# Mutating an antibody against a PrtN family protein

The target was a pyocin activator PrtN family protein from *Pseudomonas oryzihabitans*.

Target sequence: MNTLDQLRRAFDTPTPTITQVREKFFPNLQTDKYLLRLIRAGKVQLKADKLWDSPKSPYVVHLTDLAAFLDARAGQHQAPTAAAPDAAA

Starting antibody Fv, numbered sequentially along each chain: VH: QVQLVQSGGGVVQPRRSLRLSCAASGFTFSDYAMHWVRQAPGKGLEWVAVIWADFNLRYYADSVKGRFTVSRDNSKNTLYLQMNSLRAEDTSVYYCARDKGDALTKIPFYFALETWGQGTLVTVSS VL: QPVLTQPPSASGSPGQRVTISCSGSSSDAGGIYVNWYQQLPGTAPKLLIYSNNKRPSGVPDRFSGSKSGTSASLAISGLQSEDEAVYYCAAPDPSDIFTAVFGGGTKLTVL

Predicted complex (target, then binder):
């Protein structure tokens, strides 16, 4: 099952809020404001958009962008997802 | 009771390989992120790697990237660390540990390591 | 790489209060939770404090944590001889928040 399909199971919407994303994928960050700061600084390469033009509008993340972000991180690490057969005792 | 039992350590020559195992019991292994942490003799703790419960996500310290691979077999409740191209500076006690996590979401990474294995010594001698 | 800086040693007499500091090298660390571990001689580390100030079940309330800005602190009140250990702070690396670092550790001696 690919990353996007897993995300669709984890969220009820194609555009979860930044709060929903932070609580699931960045639980070690204390606030949405801090996560958004990291995104703006390019330290978290994720796109967050406002739903409408207002200071009160929530930021959301499209699941397709979130899937691409997670896949880029997974692609930086080598080795199979399953343990290799091993003769070691 | 939640338990992590480690095996697979030993003495090995530089540039050789070794695989460590960490067998879990007393919890739903597939729900939790799992970590490796090492400690060189007389030195402090160094975080090595994490594998998430979902999303096939694995992350490594810069000191081991490209040489070490973390993996899991959820059918055997076992975490692995494959260590290739071993160096003298890899000599350490290696601990496996379970992240505190949130079993409901299966994707937490708090770096809050609640349960630790007993440690296994890896000695890389030239 | 970011460094979590701890004093290498600390000491106190039984019954006293000791604090151990942990400071980040980057202003970006202010929004990241800090955890604390205790390592008794010859044993695996034990989680002592998580999310800056929360205690896991079974950790006495004489252990407490706090964080102000990029600086975190572990306080041990009512110091006991069995508290003699090495204490590590730990946090995600703000430059790669899915990776983590430990501080260098503080060796606590109980006089």
């Amino acid at each position: 099952m690919n990353t996007l399909d897993q995300l669709r199971r984890a969220f009820d919407t194609p555009t979860p809020t930044i709060t929903q994303v932070r609580e699931k994928f960045f639980p070690n960050l204390q606030t949405d404001k801090y996560l958004l700061r990291l995104i703006r600084a390019g330290k978290v390469q994720l796109k967050a958009d406002k739903l409408w033009d207002s200071p009160k509008s929530p930021y959301v993340v499209h699941l397709t962008d979130l899937a691409a972000f997670l896949d880029a991180r997974a692609g930086q690490h080598q080795a199979p997802t399953a343990a290799a057969p091993d003769a070691a005792a | 009771q939640v338990q992590l039992v480690q095996s697979g350590g030993g003495v090995v020559q530089p540039r050789r390989s070794l695989r460590l195992s960490c067998a879990a019991s007393g919890f739903t292994f597939s729900d939790y992120a799992m970590h490796w942490v090492r400690q060189a003799p007389g030195k402090g703790l160094e975080w090595v790697a994490v594998i998430w419960a979902d999303f096939n996500l694995r992350y490594y310290a810069d000191s081991v990237k490209g040489r070490f691979t973390v993996s899991r077999d959820n059918s055997k409740n076992t975490l692995y660390l494959q260590m290739n191209s071993l160096r003298a500076e890899d000599t350490s006690v290696y601990y496996c540990a379970r992240d505190k996590g949130d079993a409901l979401t299966k994707i937490p990474f708090y770096f809050a390591l609640e349960t630790w294995g007993q440690g296994t010594l890896v000695t890389v001698s030239s | 790489q970011p460094v979590l800086t701890q004093p290498p040693s600390a000491s106190g007499s039984p019954g006293q209060r000791v604090t151990i500091s942990c400071s980040g090298s980057s202003s970006d660390a202010g929004g990241i939770y800090v955890n604390w571990y205790q390592q008794l001689p010859g044993t695996a580390p034990k989680l002592l404090i998580y999310s800056n100030n929360k205690r896991p079940s079974g950790v006495p309330d004489r252990f407490s944590g706090s964080k102000s800005g990029t600086s975190a602190s572990l306080a041990i009140s009512g110091l006991q001889s069995e508290d003699e250990a090495v204490y590590y702070c730990a946090a995600p690396d703000p430059s790669d928040i899915f990776t983590a670092v430990f501080g260098g550790g503080t060796k606590l001696t109980v006089l």

All structures and binding effects described here were computed, not measured.

## Design 1

The first mutation was F to R at position H:55 (H: and L: mark the binder's heavy and light chains; target residues have no prefix). In the starting template, this CDR-H2 phenylalanine lay against Q6, L7 and F25, and its backbone hydrogen-bonded to Q6. The predicted outcome was a large loss of affinity.

The arginine found no lasting contact, and the binder shifted on the target. A charged side chain probably suited this largely hydrophobic patch poorly.

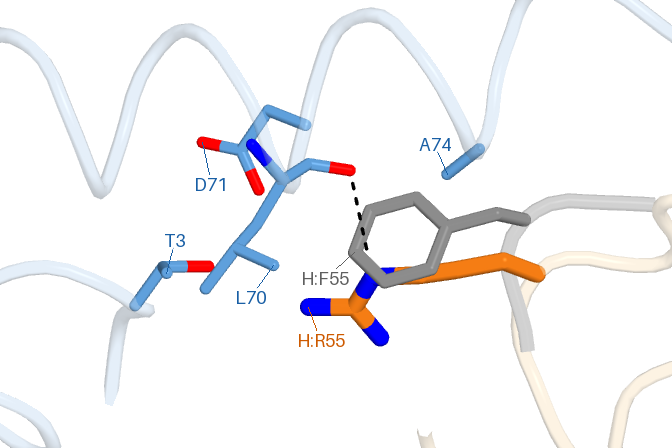
F to R at H:55, with the old binder overlaid on the new pose, the old side chain gray, the new one orange and target residues T3, L70, D71 and A74 blue. Only one of the repeated predictions is pictured each time, with dashes for its possible hydrogen bonds; only those that persist from model to model count as bonds in the text.

## Design 2

This design combined W to L at position H:52 with Y to N at position H:110. The original rings rested on F25 and P27, respectively. With both mutations, the modelled binder appeared to bind less tightly.

H:L52 made no steady contact, H:N110 only grazed P27 and N28, and L:F98 left F26. The smaller side chains likely could not cover the same surface, though either mutation could be responsible.

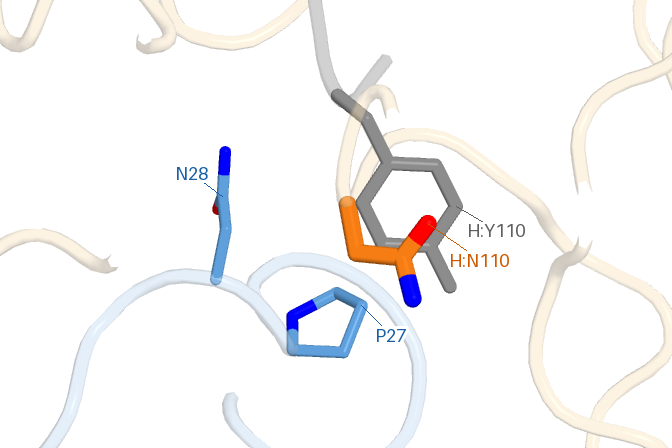
Y to N at H:110, beside target P27 and N28.

## Design 3

The mutations were F to W at position H:55, F to I at H:109 and I to T at L:97. H:F55 covered Q6, L7 and F25, while H:F109 brushed P27 and N28. L:I97 sat against F26 and L29, with a backbone bond to N28. Carrying all three, the design was predicted to be a far weaker binder than the template.

The tryptophan kept the old contacts and added A10, and H:I109 settled on P27, but L:T97 lost F26. A polar group at that hydrophobic site, or extra bulk at H:55, may have outweighed the added packing.

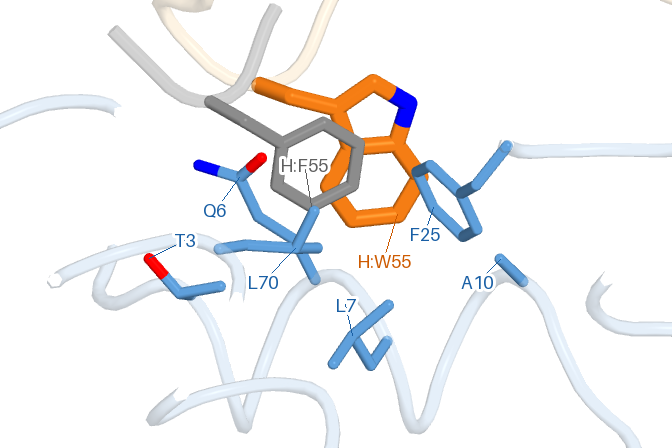
F to W at H:55, among target Q6, L7, A10 and F25.

## Design 4

Next came N to D at position H:56, Y to G at H:110 and G to S at L:31. H:N56 had no stable partner, H:Y110 rested on P27, and L:G31 paired backbones with Q30. The prediction was a loss of affinity.

The serine kept that pairing and reached Y34, but the pose moved and neighbouring CDR-L1 backbone bonds to Y34 and Q30 broke. H:G110 hardly met P27, so removing the tyrosine may have contributed, as in design 2.

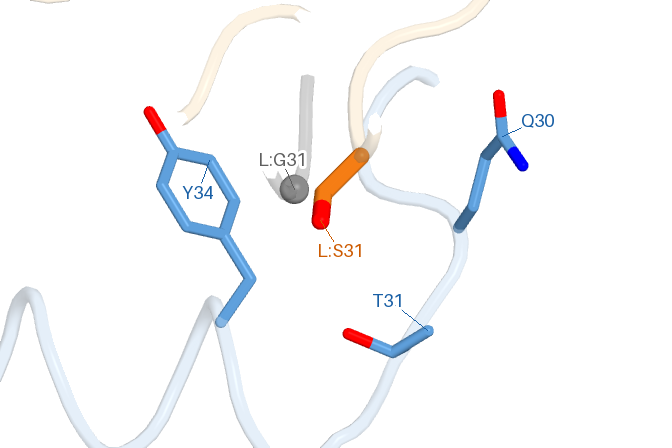
G to S at L:31, near target Q30, T31 and Y34.

## Design 5

This design made F to S at position H:55, Y to K at H:59 and I to F at L:97. H:F55 had occupied the L7 and F25 patch, H:Y59 had leaned on R73 and H77, and L:I97 on F26 and L29. With these mutations, the binder was computed to bind far less tightly.

No reliable pose emerged, so contacts could not explain the result.

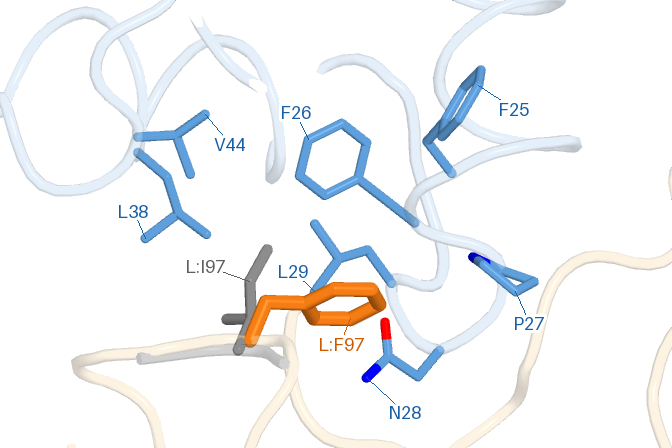
I to F at L:97, overlaid on the earlier pose near target F26, N28, L29 and L38.

## Design 6

Here F to Y at position H:55 joined N to D at H:56 and G to T at L:31. The phenylalanine touched Q6, L7 and F25, the asparagine held nothing steadily, and the glycine bonded to Q30's backbone. So mutated, the design was expected to be a weaker binder than the template.

The tyrosine and threonine preserved those interactions, and both L:T31 and L:D28 gained packing against Y34. The contacts offered no clear reason for the decline.

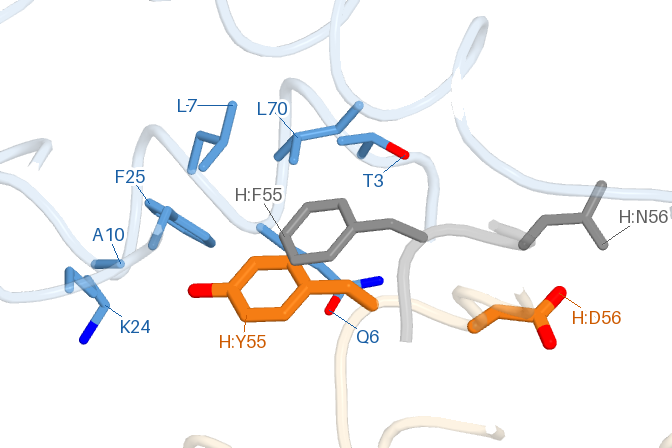
F to Y at H:55 and N to D at H:56, with target Q6, L7 and F25.

## Design 7

The mutations were G to H at position L:31 and P to G at L:92. The glycine had paired backbones with Q30, and the proline had pressed against N28. The predicted outcome was a gain of affinity, and this design became the template.

L:H31 kept the backbone bond, lay against Y34 and hydrogen-bonded to R37, while L:G92 scarcely reached N28. Histidine's flat, polar ring may have helped by both packing and bonding, although neither mutation was tried alone.

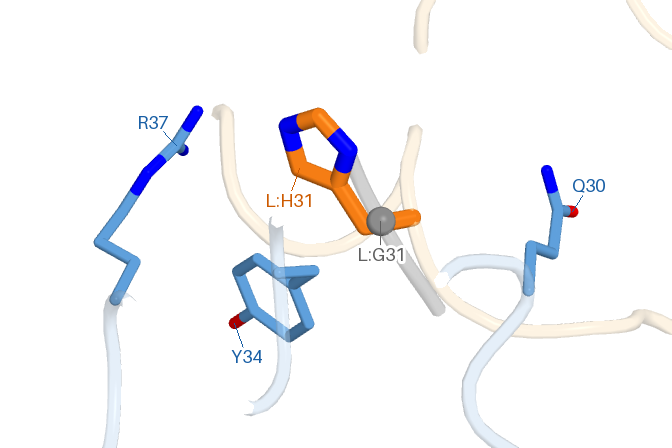
G to H at L:31, with target Q30, Y34 and R37.

## Design 8

The only mutation was I to S at position L:32, which in the new template lightly touched N28, L29 and Q30. With serine there, the modelled binder appeared to bind less tightly.

The light contact with L29 disappeared, as did a hydrogen bond from framework residue L:K67 to Q30. Hydrophobic bulk here probably helped seat CDR-L1 against the target's loop.

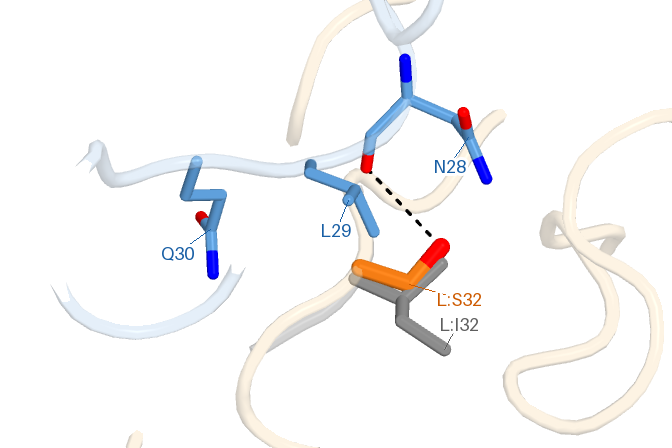
I to S at L:32, beside target N28, L29 and Q30.

## Design 9

This design combined F to L at position H:109, H to D at L:31 and Y to R at L:33. H:F109 skimmed P27 and N28, and L:H31 engaged Q30, Y34 and R37. L:Y33 lay along N28, L29 and Q30, pairing backbones with N28. Carrying these mutations, the design was predicted to be a weaker binder than the template.

L:D31 formed a salt bridge with R37. L:R33 bonded to P27's backbone, but lost L29 and approached the positively charged R22, while the L:K67 bond broke. Repulsion may have outweighed the new interactions.

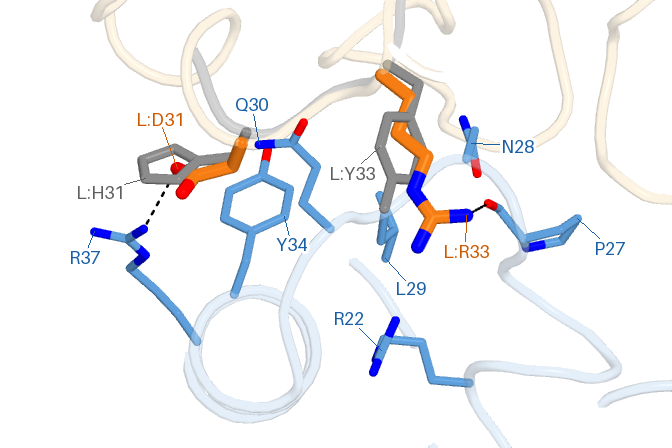
Y to R at L:33 and H to D at L:31, with target R22, P27, Q30 and R37.

## Design 10

The mutations were L to V at position H:104, Y to I at L:33 and F to L at L:98. H:L104 had no regular partner, L:Y33 spanned N28 to Q30, and L:F98 met F69 and R73. The computed result was a loss of affinity.

L:L98 kept its partners and added F26, but L:I33 missed L29 and L:K67 released Q30. Losing the tyrosine was a plausible cause, though not an isolated one.

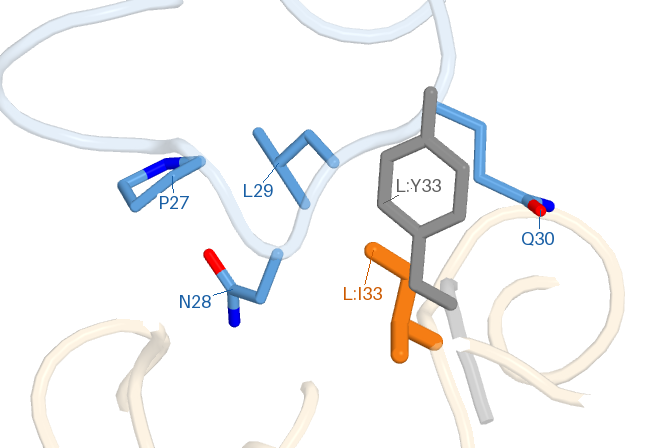
Y to I at L:33, alongside target P27 to Q30.

## Design 11

CDR-H2 received W to L at position H:52, D to N at H:54 and R to L at H:58. The tryptophan rested on F25, while the other two just brushed Q6 and H77, respectively. With these mutations, the binder was predicted to hold the target less tightly.

In a shifted pose, H:L58 met H77 and paired backbones with G75. H:L52 again lost F25, and L:F98 traded F69 and R73 for F25. The new contacts apparently did not make up for the old.

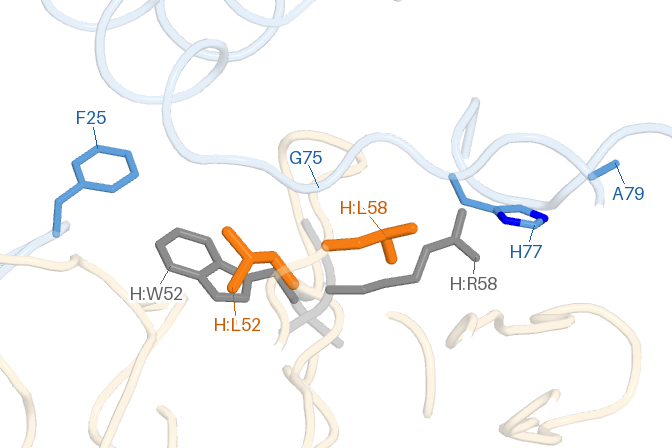
R to L at H:58 and W to L at H:52, with target F25, G75 and H77.

## Design 12

The only mutation was I to F at position L:32, where isoleucine lightly touched N28, L29 and Q30. Carrying phenylalanine, the design was predicted to be a stronger binder than the template, and replaced it.

The ring nestled against N28, L29 and Y34, although a salt bridge from L:D96 to R73 was lost. Together with design 8, this suggested a space that isoleucine only partly filled and serine left emptier still.

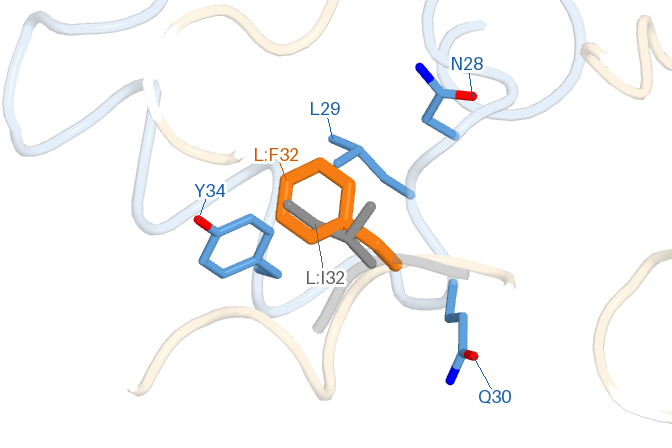
I to F at L:32, with target N28, L29, Q30 and Y34.

## Design 13

Next were S to K at position H:30, D to W at H:54 and P to A at H:108. H:D54 grazed Q6, and the others had no consistent contact. The prediction was essentially no change in affinity, so the template stayed.

H:W54 leaned on Q6, while H:A108 touched F25 and bonded to K24's backbone. The structure did not reveal why these additions brought no net benefit.

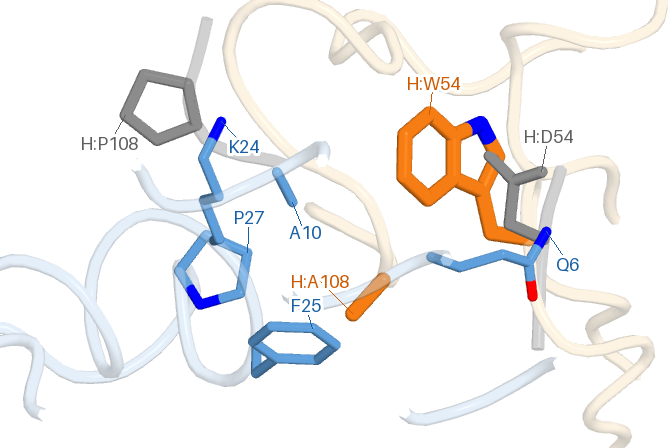
P to A at H:108 and D to W at H:54, with the old binder overlaid on the new pose near target Q6, K24 and F25.

## Design 14

This design made F to P at position H:111, Y to F at L:33 and G back to P at L:92. H:F111 and L:G92 skimmed N28, while L:Y33 bonded to its backbone and covered L29 and Q30. With these mutations, the modelled binder appeared to bind far less tightly.

L:P92 regained N28, but the pose moved. L:F33 lacked the backbone bond and the L29 contact, L:F32 left N28, and L:K67 left Q30. The prolines may have reshaped their loops, or the tyrosine hydroxyl may have mattered.

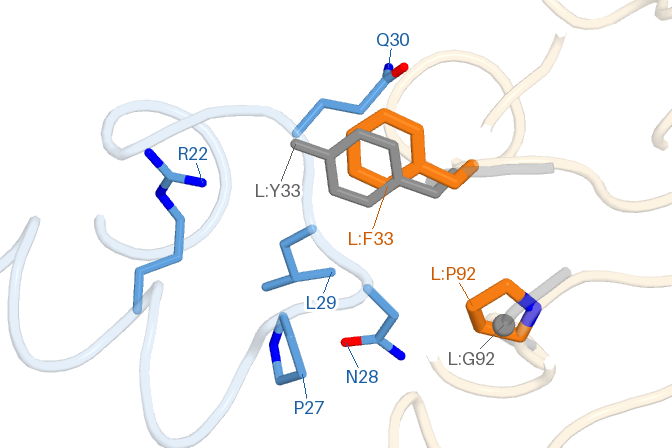
Y to F at L:33 and G to P at L:92, near target N28, L29 and Q30.

## Design 15

The only mutation was Y to T at position L:33, whose ring covered L29 and Q30 and whose backbone paired with N28. Carrying threonine, the design was expected to be a far weaker binder than the template.

The backbone bond and Q30 contact survived, but the L29 packing and L:K67 bond did not. A short, branched side chain probably could not replace the tyrosine's broad face.

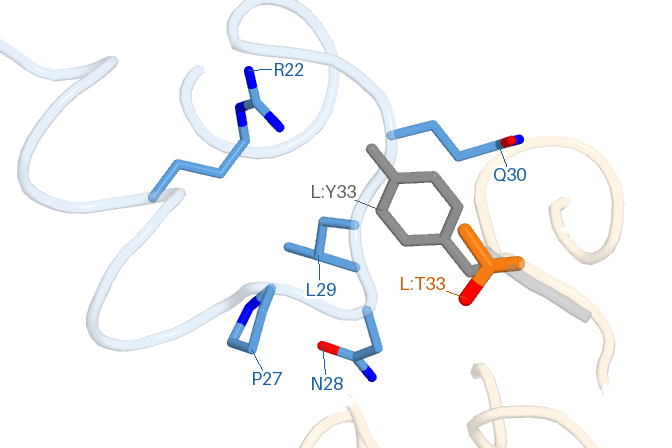
Y to T at L:33, beside target N28, L29 and Q30.

## Design 16

The mutations were A to N at position H:33, D to E at H:102 and F to S at H:109. The first two sites had no steady partners, and H:F109 only brushed P27. The predicted outcome was a gain of affinity, and all three entered the template.

H:S109 hydrogen-bonded to the backbones of E23 and K24 and tucked against K24 and P27. The backbone of H:E102 bonded to K24, while H:N33 remained unengaged. Elsewhere, H:K106 formed a salt bridge with D12 and H:F111 met P27. The small serine may have let CDR-H3 settle closer, but no mutation could be credited alone.

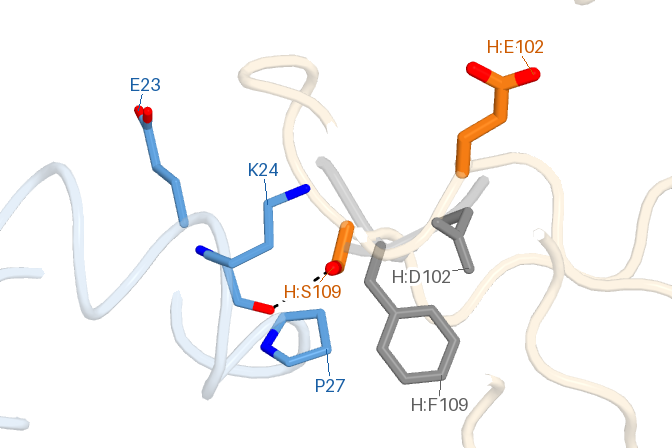
F to S at H:109 and D to E at H:102, with target E23, K24 and P27.

## Design 17

This design combined F to N at position H:55, L to R at H:57 and Y to H at L:33. H:F55 touched Q6, L7, F25 and L70, H:L57 met L70 and R73, and L:Y33 covered L29 and Q30. With these mutations, the binder was computed to bind less tightly.

H:N55 left its patch and hydrogen-bonded to D71, H:R57 lay on L70 and A74, and L:H33 exchanged L29 packing for a bond to its backbone. Polar bonds were probably a poor substitute for buried hydrophobic surface.

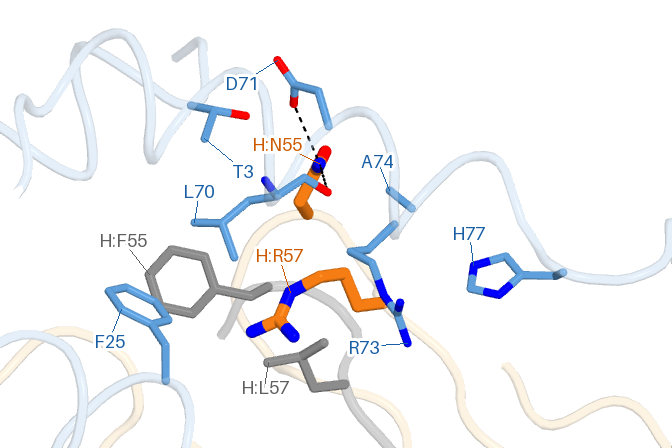
F to N at H:55 and L to R at H:57, near target F25, L70, D71 and A74.

## What this target wants

Design 16 was the best overall, with far better predicted binding than the start. It carried L:H31 and L:G92 from design 7, L:F32 from design 12, and its own H:N33, H:E102 and H:S109.

Final sequence: VH: QVQLVQSGGGVVQPRRSLRLSCAASGFTFSDYNMHWVRQAPGKGLEWVAVIWADFNLRYYADSVKGRFTVSRDNSKNTLYLQMNSLRAEDTSVYYCARDKGEALTKIPSYFALETWGQGTLVTVSS VL: QPVLTQPPSASGSPGQRVTISCSGSSSDAGHFYVNWYQQLPGTAPKLLIYSNNKRPSGVPDRFSGSKSGTSASLAISGLQSEDEAVYYCAAGDPSDIFTAVFGGGTKLTVL

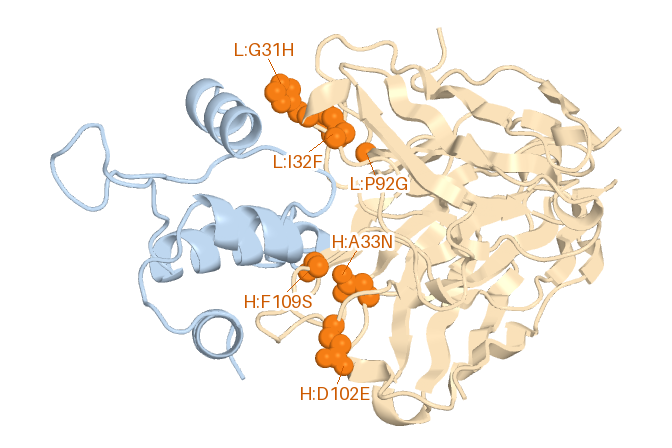
The final complex, with the target pale blue, the binder pale orange and the mutated side chains as orange spheres.

The predictions favored a row of rings in CDR-L1 against target N28 to Y34, secured by backbone bonds to N28 and Q30. Single mutations gave the clearest support to phenylalanine at L:32 and tyrosine at L:33, while histidine at L:31 succeeded as part of a pair. Every design that lost the L:K67 bond to Q30 fared worse.

They also favored hydrophobic cover: H:F55 over L7, F25 and L70, H:W52 on F25, and L:I97 and L:F98 around F26. Of these, only H:55 was mutated alone. In CDR-H3, the preferred combination had a small residue at H:109, backbone bonds around E23 and K24, and a positive H:K106 facing D12.

The predictions argued against shrinking L:32 or L:33 and against charge at H:55. More tentatively, they discouraged other rings at H:55, removing H:Y110 and placing a positive charge near R22. Extra contacts alone were no guarantee of better predicted binding.